A tryptophan on one of the target's strands offers a broad, flat ring to anything that approaches, with loops rich in arginine and aspartate nearby. The target is a RusA family crossover junction endodeoxyribonuclease from Phenylobacterium sp., and the binder is an 87-residue minibinder.

Target sequence: MIILPYPPSVNRNLRTVGGRPILSAPYRAWRTEAEAAIKAQGAQPIAGRYDLTIWATAPDKRRRDLDNLIKPISDALVRAGVVVDDSLMRALSIRWTEKIQPGGRVVLKVEESA

Starting binder sequence: MEELEMKFNASRAEFHRLARRVLRLFRREANDPDSHFTIRFRFDGDDGRMIVIIERAGGLEEDYRAIRRLFRRYGKRVYPIPSRLRP

Co-folded model of the target and the binder:
């Protein structure tokens, strides 16, 4: 089980500079924090196919799309060296928890595919 | 609780894109804490198939039609027909 801070909004993660999108400062900060948290929690590297389970606790009652969590979390797992590439994902399970808490959070389970 | 399982001839490269589209299709159910709605996605590399699994109390016939319609817009068909909802 890996606990991460809730990622910033996807719509606020990208800005356009010179006709190309770039990552926003909040997203870059989150990504650095998420990578460090994954490493600190001792996640073991998986070389092959993997299964990902995501439990999201929303930071508030605003409408939010669960699909927007997939890319930030996948990027963090790749950057932390837990998985090689998100193309190796065999299975994805993602749901909201029943809780809302200030700041939110995300709990992950990453397992080697059987 | 009832479970719907659907298989599609979707490639691994399409897995994340199609999973995101299905999640958006069920946004209301996913955001309702009382719905007991669960959705899972799997890619079966041995068969080259994308699998969508929904579990909830009822309404799976509407779910089947909605997911089938969505995947048909991307040129994908249900294959084989889920045993739970066989015609």

Every structure and every effect on binding described here comes from computation, with no experiment behind it. Each round makes substitutions in the running best, initially the starting binder, and is compared with it.

## Round 1: Position 23

If the p.Leu23Lys variant were made, would it lose grip on the target? Yes, its grip is predicted to loosen. The substitution puts a charge in place of a hydrophobic side chain in the binder's first helix. Neither version can be placed reliably on the target, so contacts offer no explanation. Leu23 stays.

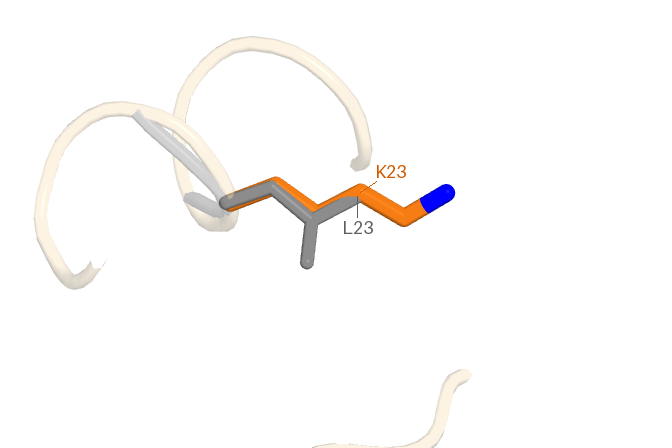
The p.Leu23Lys site, with the old binder overlaid on the new pose, shows the old side chain in gray and the new in orange, while target residues, blue in close-ups, are too distant to draw. Only one of the repeated predictions is pictured each time, with dashes for its possible hydrogen bonds; the description keeps to bonds found in a majority of the models.

## Round 2: Positions 20, 27, 39 and 41

Could you tell me whether p.Arg20Gln/p.Arg27Phe/p.Ile39Phe/p.Phe41Tyr tends to improve or spoil binding? In the prediction, it spoils it. The binder loses arginines from its first helix and a loop, and takes larger side chains in its second strand. Its placement remains uncertain, and no single substitution can be blamed. The starting binder is retained.

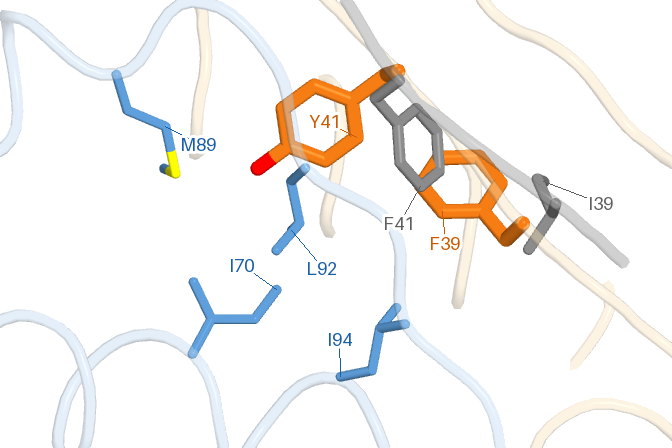
The p.Ile39Phe and p.Phe41Tyr substitutions are shown with target Ile70, Met89, Leu92 and Ile94.

## Round 3: Position 45

Before I put p.Gly45Glu on the order sheet, does it hurt binding? No, it is predicted to help greatly. With glycine at this loop position, the binder has no dependable pose. Glu45 forms a salt bridge with target Arg49 and rests against target Arg90. An acid suits this positive patch and probably helps fix where the binder sits. This variant becomes the running best.

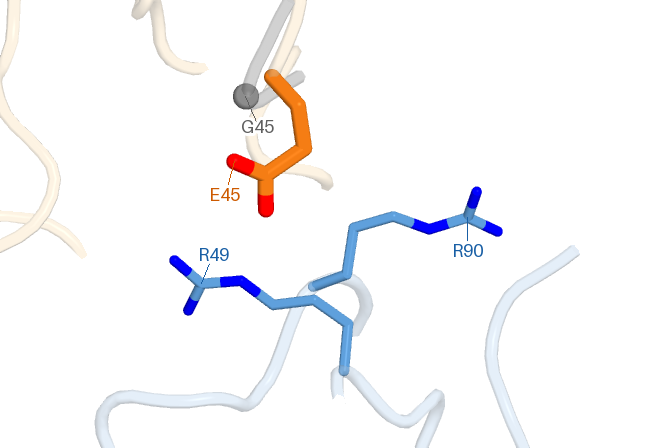
The p.Gly45Glu substitution is shown with target Arg49 and Arg90.

## Round 4: Position 31

Would the p.Asn31Pro variant lose grip on the target? No, its modelled grip tightens. In a binder loop, Asn31 makes a hydrogen bond to target Trp96, whereas Pro31 nestles against target Ala58, Lys61 and Trp96. The pose shifts, bringing binder His36 against target Glu98 and giving binder Ile39 a backbone hydrogen bond with target Ile94.

Proline stiffens a loop and fits well against aromatic rings, which may explain the gain, along with the added strand pairing. Pro31 is carried forward.

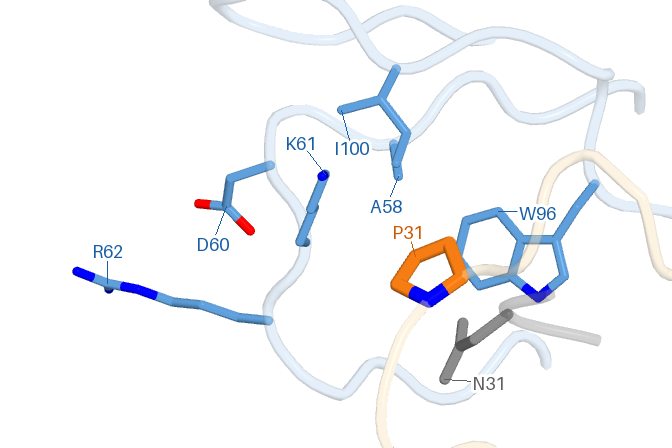
The p.Asn31Pro site, with the old binder overlaid on the new pose, is shown with target residues including Ala58, Lys61 and Trp96.

## Round 5: Position 43

Does p.Phe43Arg tend to improve or spoil binding to the target? It is predicted to spoil it badly. Phe43, in the binder's second strand, pairs backbone to backbone with target Arg90. With arginine there, the binder no longer has a reliable pose. Arginine could supply the same backbone bond, so the side chain is the likely cause: it may repel the target's arginines or remove hydrophobic support for the strand. Phe43 stays.

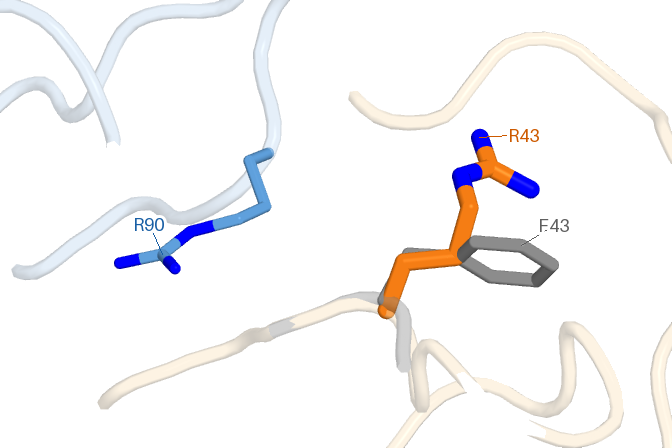
The p.Phe43Arg substitution is shown with target Arg90.

## Round 6: Position 27

Before I order p.Arg27Tyr, tell me: does it hurt binding? Yes, predicted binding suffers severely. Arg27, in a binder loop, lies against target Arg63 and forms a salt bridge with target Asp65. Tyr27 instead touches target Leu66 and Trp96 and makes a backbone hydrogen bond to Arg63.

Binder Arg28 picks up a salt bridge with Asp65, but Pro31 loses contact with target Lys61. A bulky neutral ring may unsettle the loop's fit on this charged surface. The substitution is dropped.

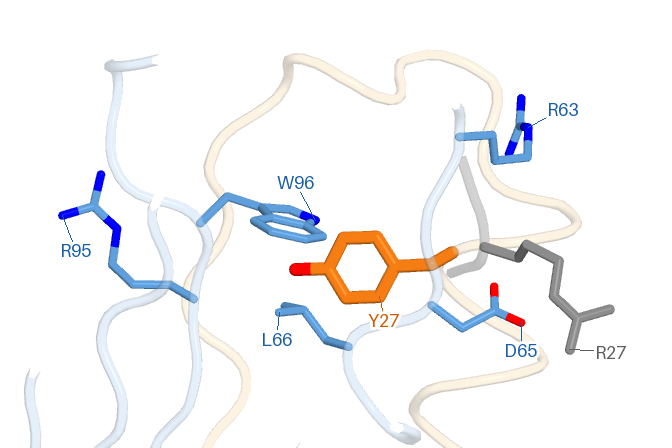
The p.Arg27Tyr substitution is shown with target residues including Arg63, Asp65, Leu66 and Trp96.

## Round 7: Position 27

If the p.Arg27Met variant were made, would its grip weaken? Yes, the computed loss is large. Met27 touches target Asp65 and Leu66 but cannot form arginine's salt bridge. Binder Phe15 gains target Met89 and Ala91, and binder His16 trades its hydrogen bond to target Asp86 for one to Ser74.

Binder Arg20 also slips off target Asp67, and Pro31 off target Lys61. As with tyrosine, a large uncharged side chain reaching toward Leu66 seems to disturb contacts elsewhere. Arg27 is retained.

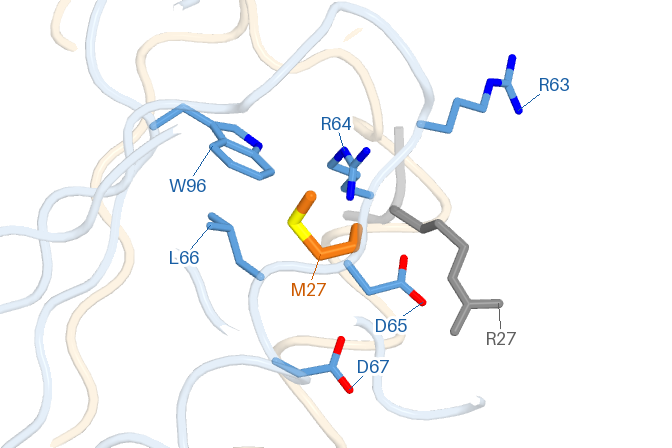
The p.Arg27Met substitution is shown with target residues including Arg63, Asp65, Leu66 and Asp67.

## Round 8: Position 16

I would like to know whether p.His16Trp improves or spoils binding. The model has it spoiling binding. His16, in the binder's first helix, touches target Asp86 and Met89 and makes a hydrogen bond to the Asp86 backbone. Trp16 keeps Met89 and reaches target Leu92 but gives up Asp86, while binder Pro33 gains target Ile100. The larger ring may be too big to sit beside Asp86. The running best is unchanged.

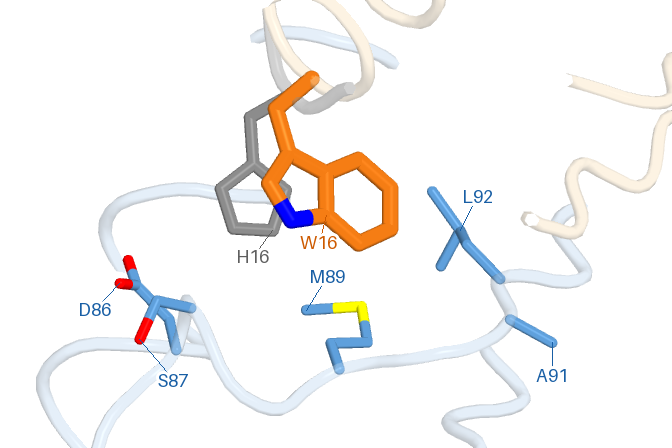
The p.His16Trp substitution is shown with target residues including Asp86, Met89 and Leu92.

## Round 9: Position 29

Before p.Glu29Asp goes on the order sheet, does it hurt binding? No, it is predicted to be essentially neutral. Glu29, in a binder loop, lies against target Arg63 and shares a backbone hydrogen bond with it. The shorter Asp29 keeps the charge but only grazes target Lys61, Arg63 and Trp96, and binder Pro31 loses Lys61. Those lost contacts apparently matter little here. With nothing gained, Glu29 stays.

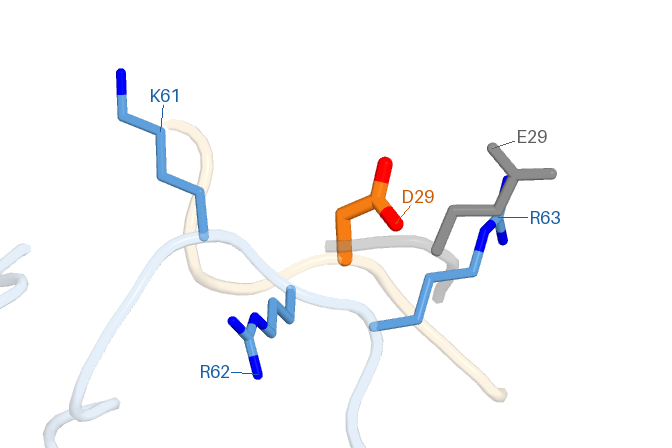
The p.Glu29Asp substitution is shown with target Lys61, Arg62 and Arg63.

## Round 10: Positions 20 and 40

Would the p.Arg20Tyr/p.Arg40Met variant lose grip on the target? Yes, its grip is expected to loosen. Arg20, in the binder's first helix, forms a salt bridge with target Asp67, while Tyr20 leans on target Ile70 instead. In the binder's second strand, Met40 touches target Ser93 just as Arg40 does. The missing salt bridge is the likelier cause, although neither substitution is tested alone. Both arginines stay.

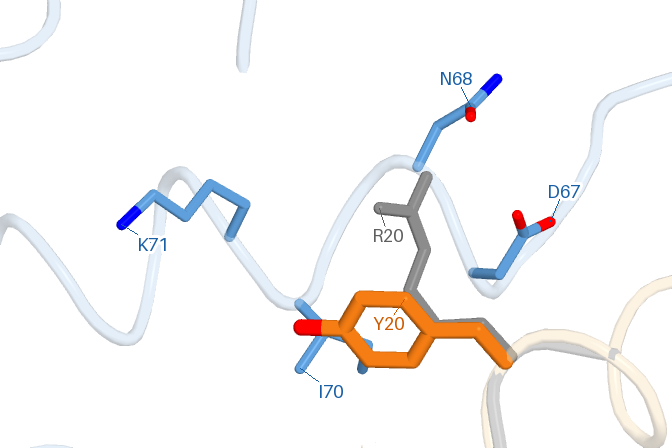
The p.Arg20Tyr substitution is shown with target Asp67, Asn68, Ile70 and Lys71.

## Round 11: Positions 12, 24, 31 and 40

Could you let me know whether p.Arg12Gln/p.Arg24Lys/p.Pro31Leu/p.Arg40Pro tends to improve or spoil binding? It spoils predicted binding by a wide margin. In the binder's first helix, Gln12 removes the like-charge encounter with target Arg49 and makes hydrogen bonds to the backbone of target Ser87 and Met89. Lys24 keeps the salt bridge to target Asp67 and adds one to Asp65. Binder Phe15 gains target Met89, Ala91 and Leu92.

However, Leu31 holds none of proline's contacts, Pro40 only brushes target Leu92 and Ser93, and binder Ile39 loses its backbone bond to target Ile94. Proline lacks a backbone NH and tends to distort strands, so Pro40 is a suspect alongside Leu31. The whole set is discarded.

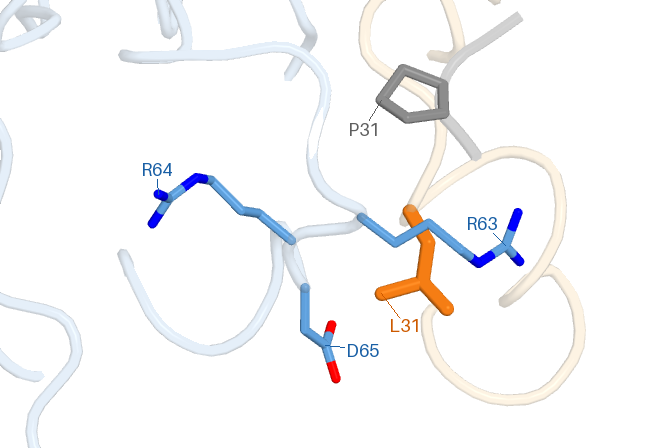
The p.Pro31Leu site, with the old binder overlaid on the new pose, is shown with target Arg63, Arg64 and Asp65.

## Round 12: Position 33

Before I order p.Pro33Gln, does it hurt binding? No, the prediction is that it helps. Pro33, in a binder loop, makes only glancing contact with target Glu98. Gln33 lies against that residue and forms a hydrogen bond to its backbone. A longer, polar side chain seems better able to engage this edge of the site. Gln33 joins the running best.

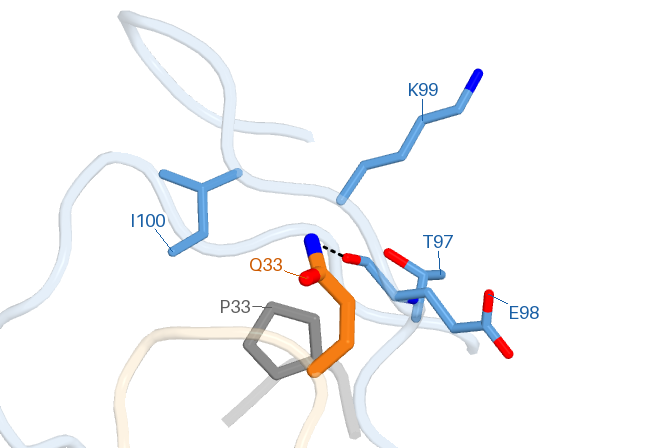
The p.Pro33Gln substitution is shown with target Thr97, Glu98, Lys99 and Ile100.

## Round 13: Positions 27 and 29

If the p.Arg27Asp/p.Glu29Asp variant were made, would it lose grip? Yes, its modelled grip loosens. Binder Asp27 touches target Asp65 and Leu66, putting a negative charge beside the acid that Arg27 pairs with. Binder position 29 only skims target Arg63 with either side chain. Since p.Glu29Asp alone is neutral in an earlier background, repulsion at position 27 is the more plausible cause. Neither substitution is kept.

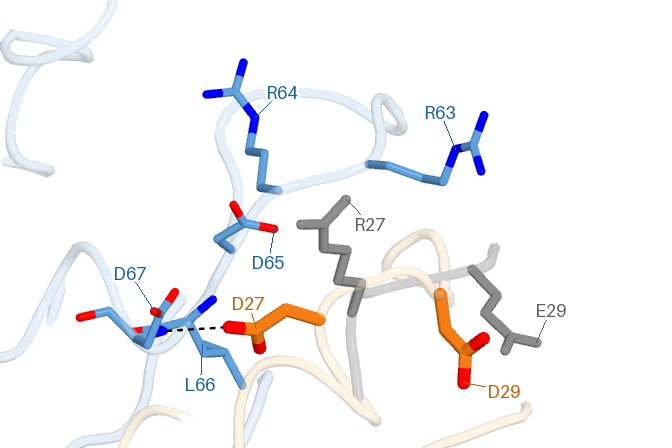
The p.Arg27Asp/p.Glu29Asp substitutions are shown with target residues including Arg63, Asp65 and Leu66.

## Round 14: Positions 14, 16, 27 and 28

Does p.Glu14Asp/p.His16Leu/p.Arg27Ala/p.Arg28Asp tend to improve or spoil binding? It is predicted to improve it. In the binder's first helix, position 14 has no lasting target contact before or after. Leu16 gives up histidine's hydrogen bond but, unlike tryptophan, stays against both target Asp86 and Met89. Binder Phe15 gains target Ala91, while Leu23 loses target Leu66.

In the binder loop, Ala27 still touches target Asp65, without a salt bridge. Asp28 makes a backbone hydrogen bond to target Arg63, which Arg28 hardly reaches, and the charge reversal may ease repulsion there. No one substitution can claim the gain, but the salt bridge at position 27 appears dispensable in this setting. All four are carried forward.

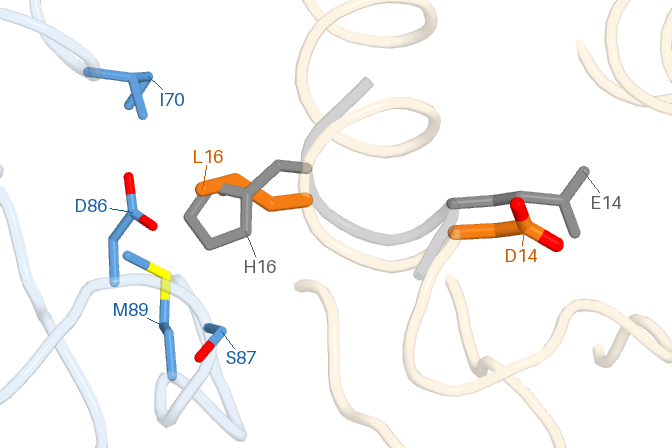
The p.Glu14Asp and p.His16Leu substitutions are shown with target Ile70, Asp86, Ser87 and Met89.

## Round 15: Positions 24 and 31

Before I put p.Arg24Phe/p.Pro31Thr on the order sheet, does it hurt binding? Yes, computed binding suffers heavily. Binder Phe24 loses arginine's salt bridge with target Asp67 and makes only faint contact. Binder Thr31 keeps target Trp96 but exchanges Ala58 and Lys61 for Arg63 and Arg64.

Binder Asp28 swaps its backbone bond to Arg63 for a salt bridge, Gln33 reaches Trp96, and Ala27 leaves target Asp65. Either the lost charge or the rearranged loop could be responsible. Arg24 and Pro31 remain.

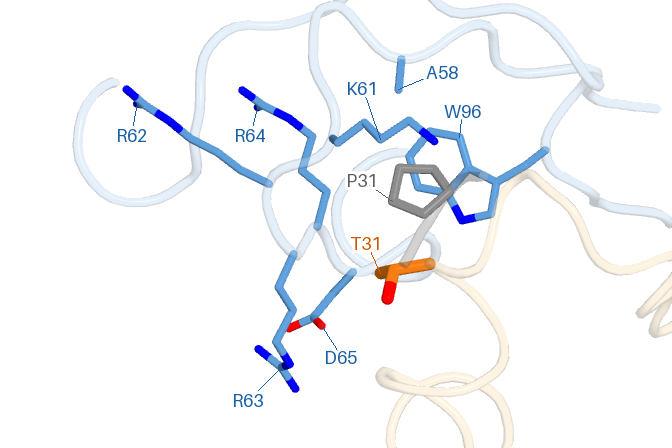
The p.Pro31Thr substitution is shown with target residues including Ala58, Lys61, Arg63, Arg64 and Trp96.

## Round 16: Positions 15, 16, 31 and 37

Would the p.Phe15His/p.Leu16Lys/p.Pro31Gln/p.Phe37Ile variant lose grip on the target? Yes, its predicted grip loosens sharply. Binder His15 abandons phenylalanine's seat on target Met89, Arg90 and Ala91, and Lys16 forms a salt bridge with target Asp86 but leaves Met89. In the binder's loops, Gln31 trades target Ala58 and Lys61 for Arg63 and hydrogen bonds to the backbone of Arg62 and Arg64. Ile37 loses phenylalanine's contacts with target Leu66 and Trp96.

Binder Asp28 gains a salt bridge and Phe43 reaches Met89, but Arg42 nears the like charge of target Arg90. Binder Arg20 and Leu23 both leave target Ile70, and Arg12 leaves target Arg49. The new polar bonds seem unable to repay so much lost hydrophobic contact, though blame cannot be divided. None of these substitutions is kept.

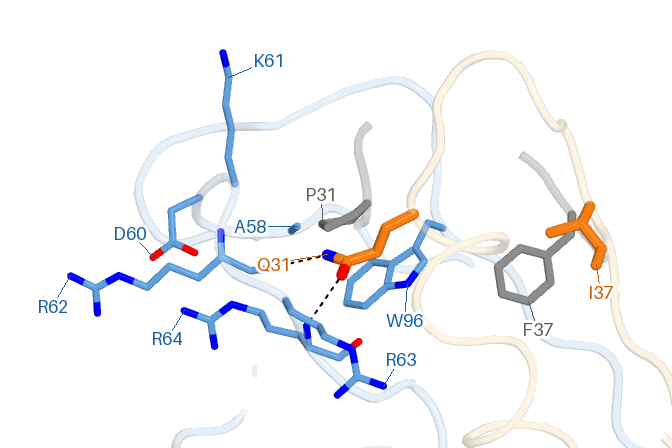
The p.Pro31Gln and p.Phe37Ile substitutions are shown with target residues including Lys61, Arg62, Arg64 and Trp96.

## Round 17: Positions 35 and 37

I would appreciate knowing whether p.Ser35Gly/p.Phe37Pro improves or spoils binding. In the model, it improves it. Binder position 35 stays clear of the target with either residue. Pro37 surrenders phenylalanine's contacts with target Leu66 and Trp96, and only brushes Ile94 and Arg95.

The gains lie nearby: binder His36 moves from target Glu98 to lie against Trp96 and form a hydrogen bond with it, and binder Asp32 reaches target Ile100. Glycine and proline may together reshape the loop to allow this. Both are kept.

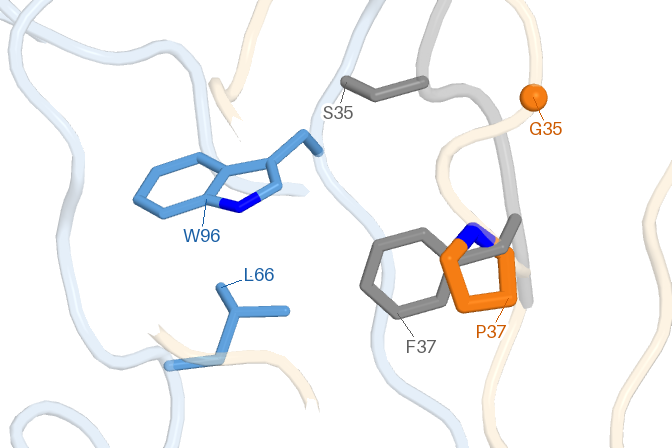
The p.Ser35Gly/p.Phe37Pro substitutions are shown with target Leu66 and Trp96.

## What this target wants

The overall best design comes from round 17. It has a confidently modelled interface and is predicted to bind far better than the start. It carries p.Glu14Asp/p.His16Leu/p.Arg27Ala/p.Arg28Asp/p.Asn31Pro/p.Pro33Gln/p.Ser35Gly/p.Phe37Pro/p.Gly45Glu.

Final binder sequence: MEELEMKFNASRADFLRLARRVLRLFADEAPDQDGHPTIRFRFDEDDGRMIVIIERAGGLEEDYRAIRRLFRRYGKRVYPIPSRLRP

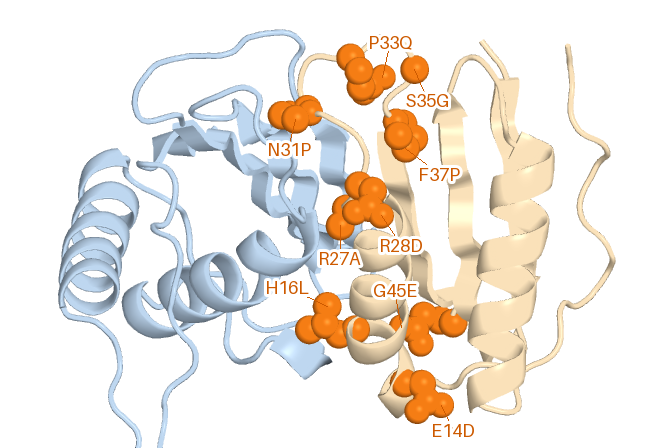
The final complex shows the target in pale blue, the binder in pale orange and the side chains that differ from the start as orange spheres.

The predictions favor a binder strand whose backbone pairs with the target, through Ile39, Phe41 and Phe43 opposite target Ile94, Leu92 and Arg90. Just beyond it, they favor an acid at binder position 45 facing target Arg49, the largest gain from a single substitution.

Along the binder's helix, they favor hydrophobic Phe15 and Leu16 against target Met89, Leu23 against target Ile70 and Ile94, and positive charges at positions 20 and 24 for target Asp67. In the loop, they favor Pro31 and His36 against target Trp96. Gln33 also helps when introduced, although its contact is not evident in the final model. Alanine at position 27 with aspartate at 28, and glycine at 35 with proline at 37, are supported only as parts of combinations.

The predictions disfavor arginine at binder position 43, tryptophan at 16, and tyrosine, methionine or probably an acid at 27. Proline within the pairing strand, loss of the charges facing Asp67 and replacement of Pro31 also look best avoided, though each appears only alongside other substitutions.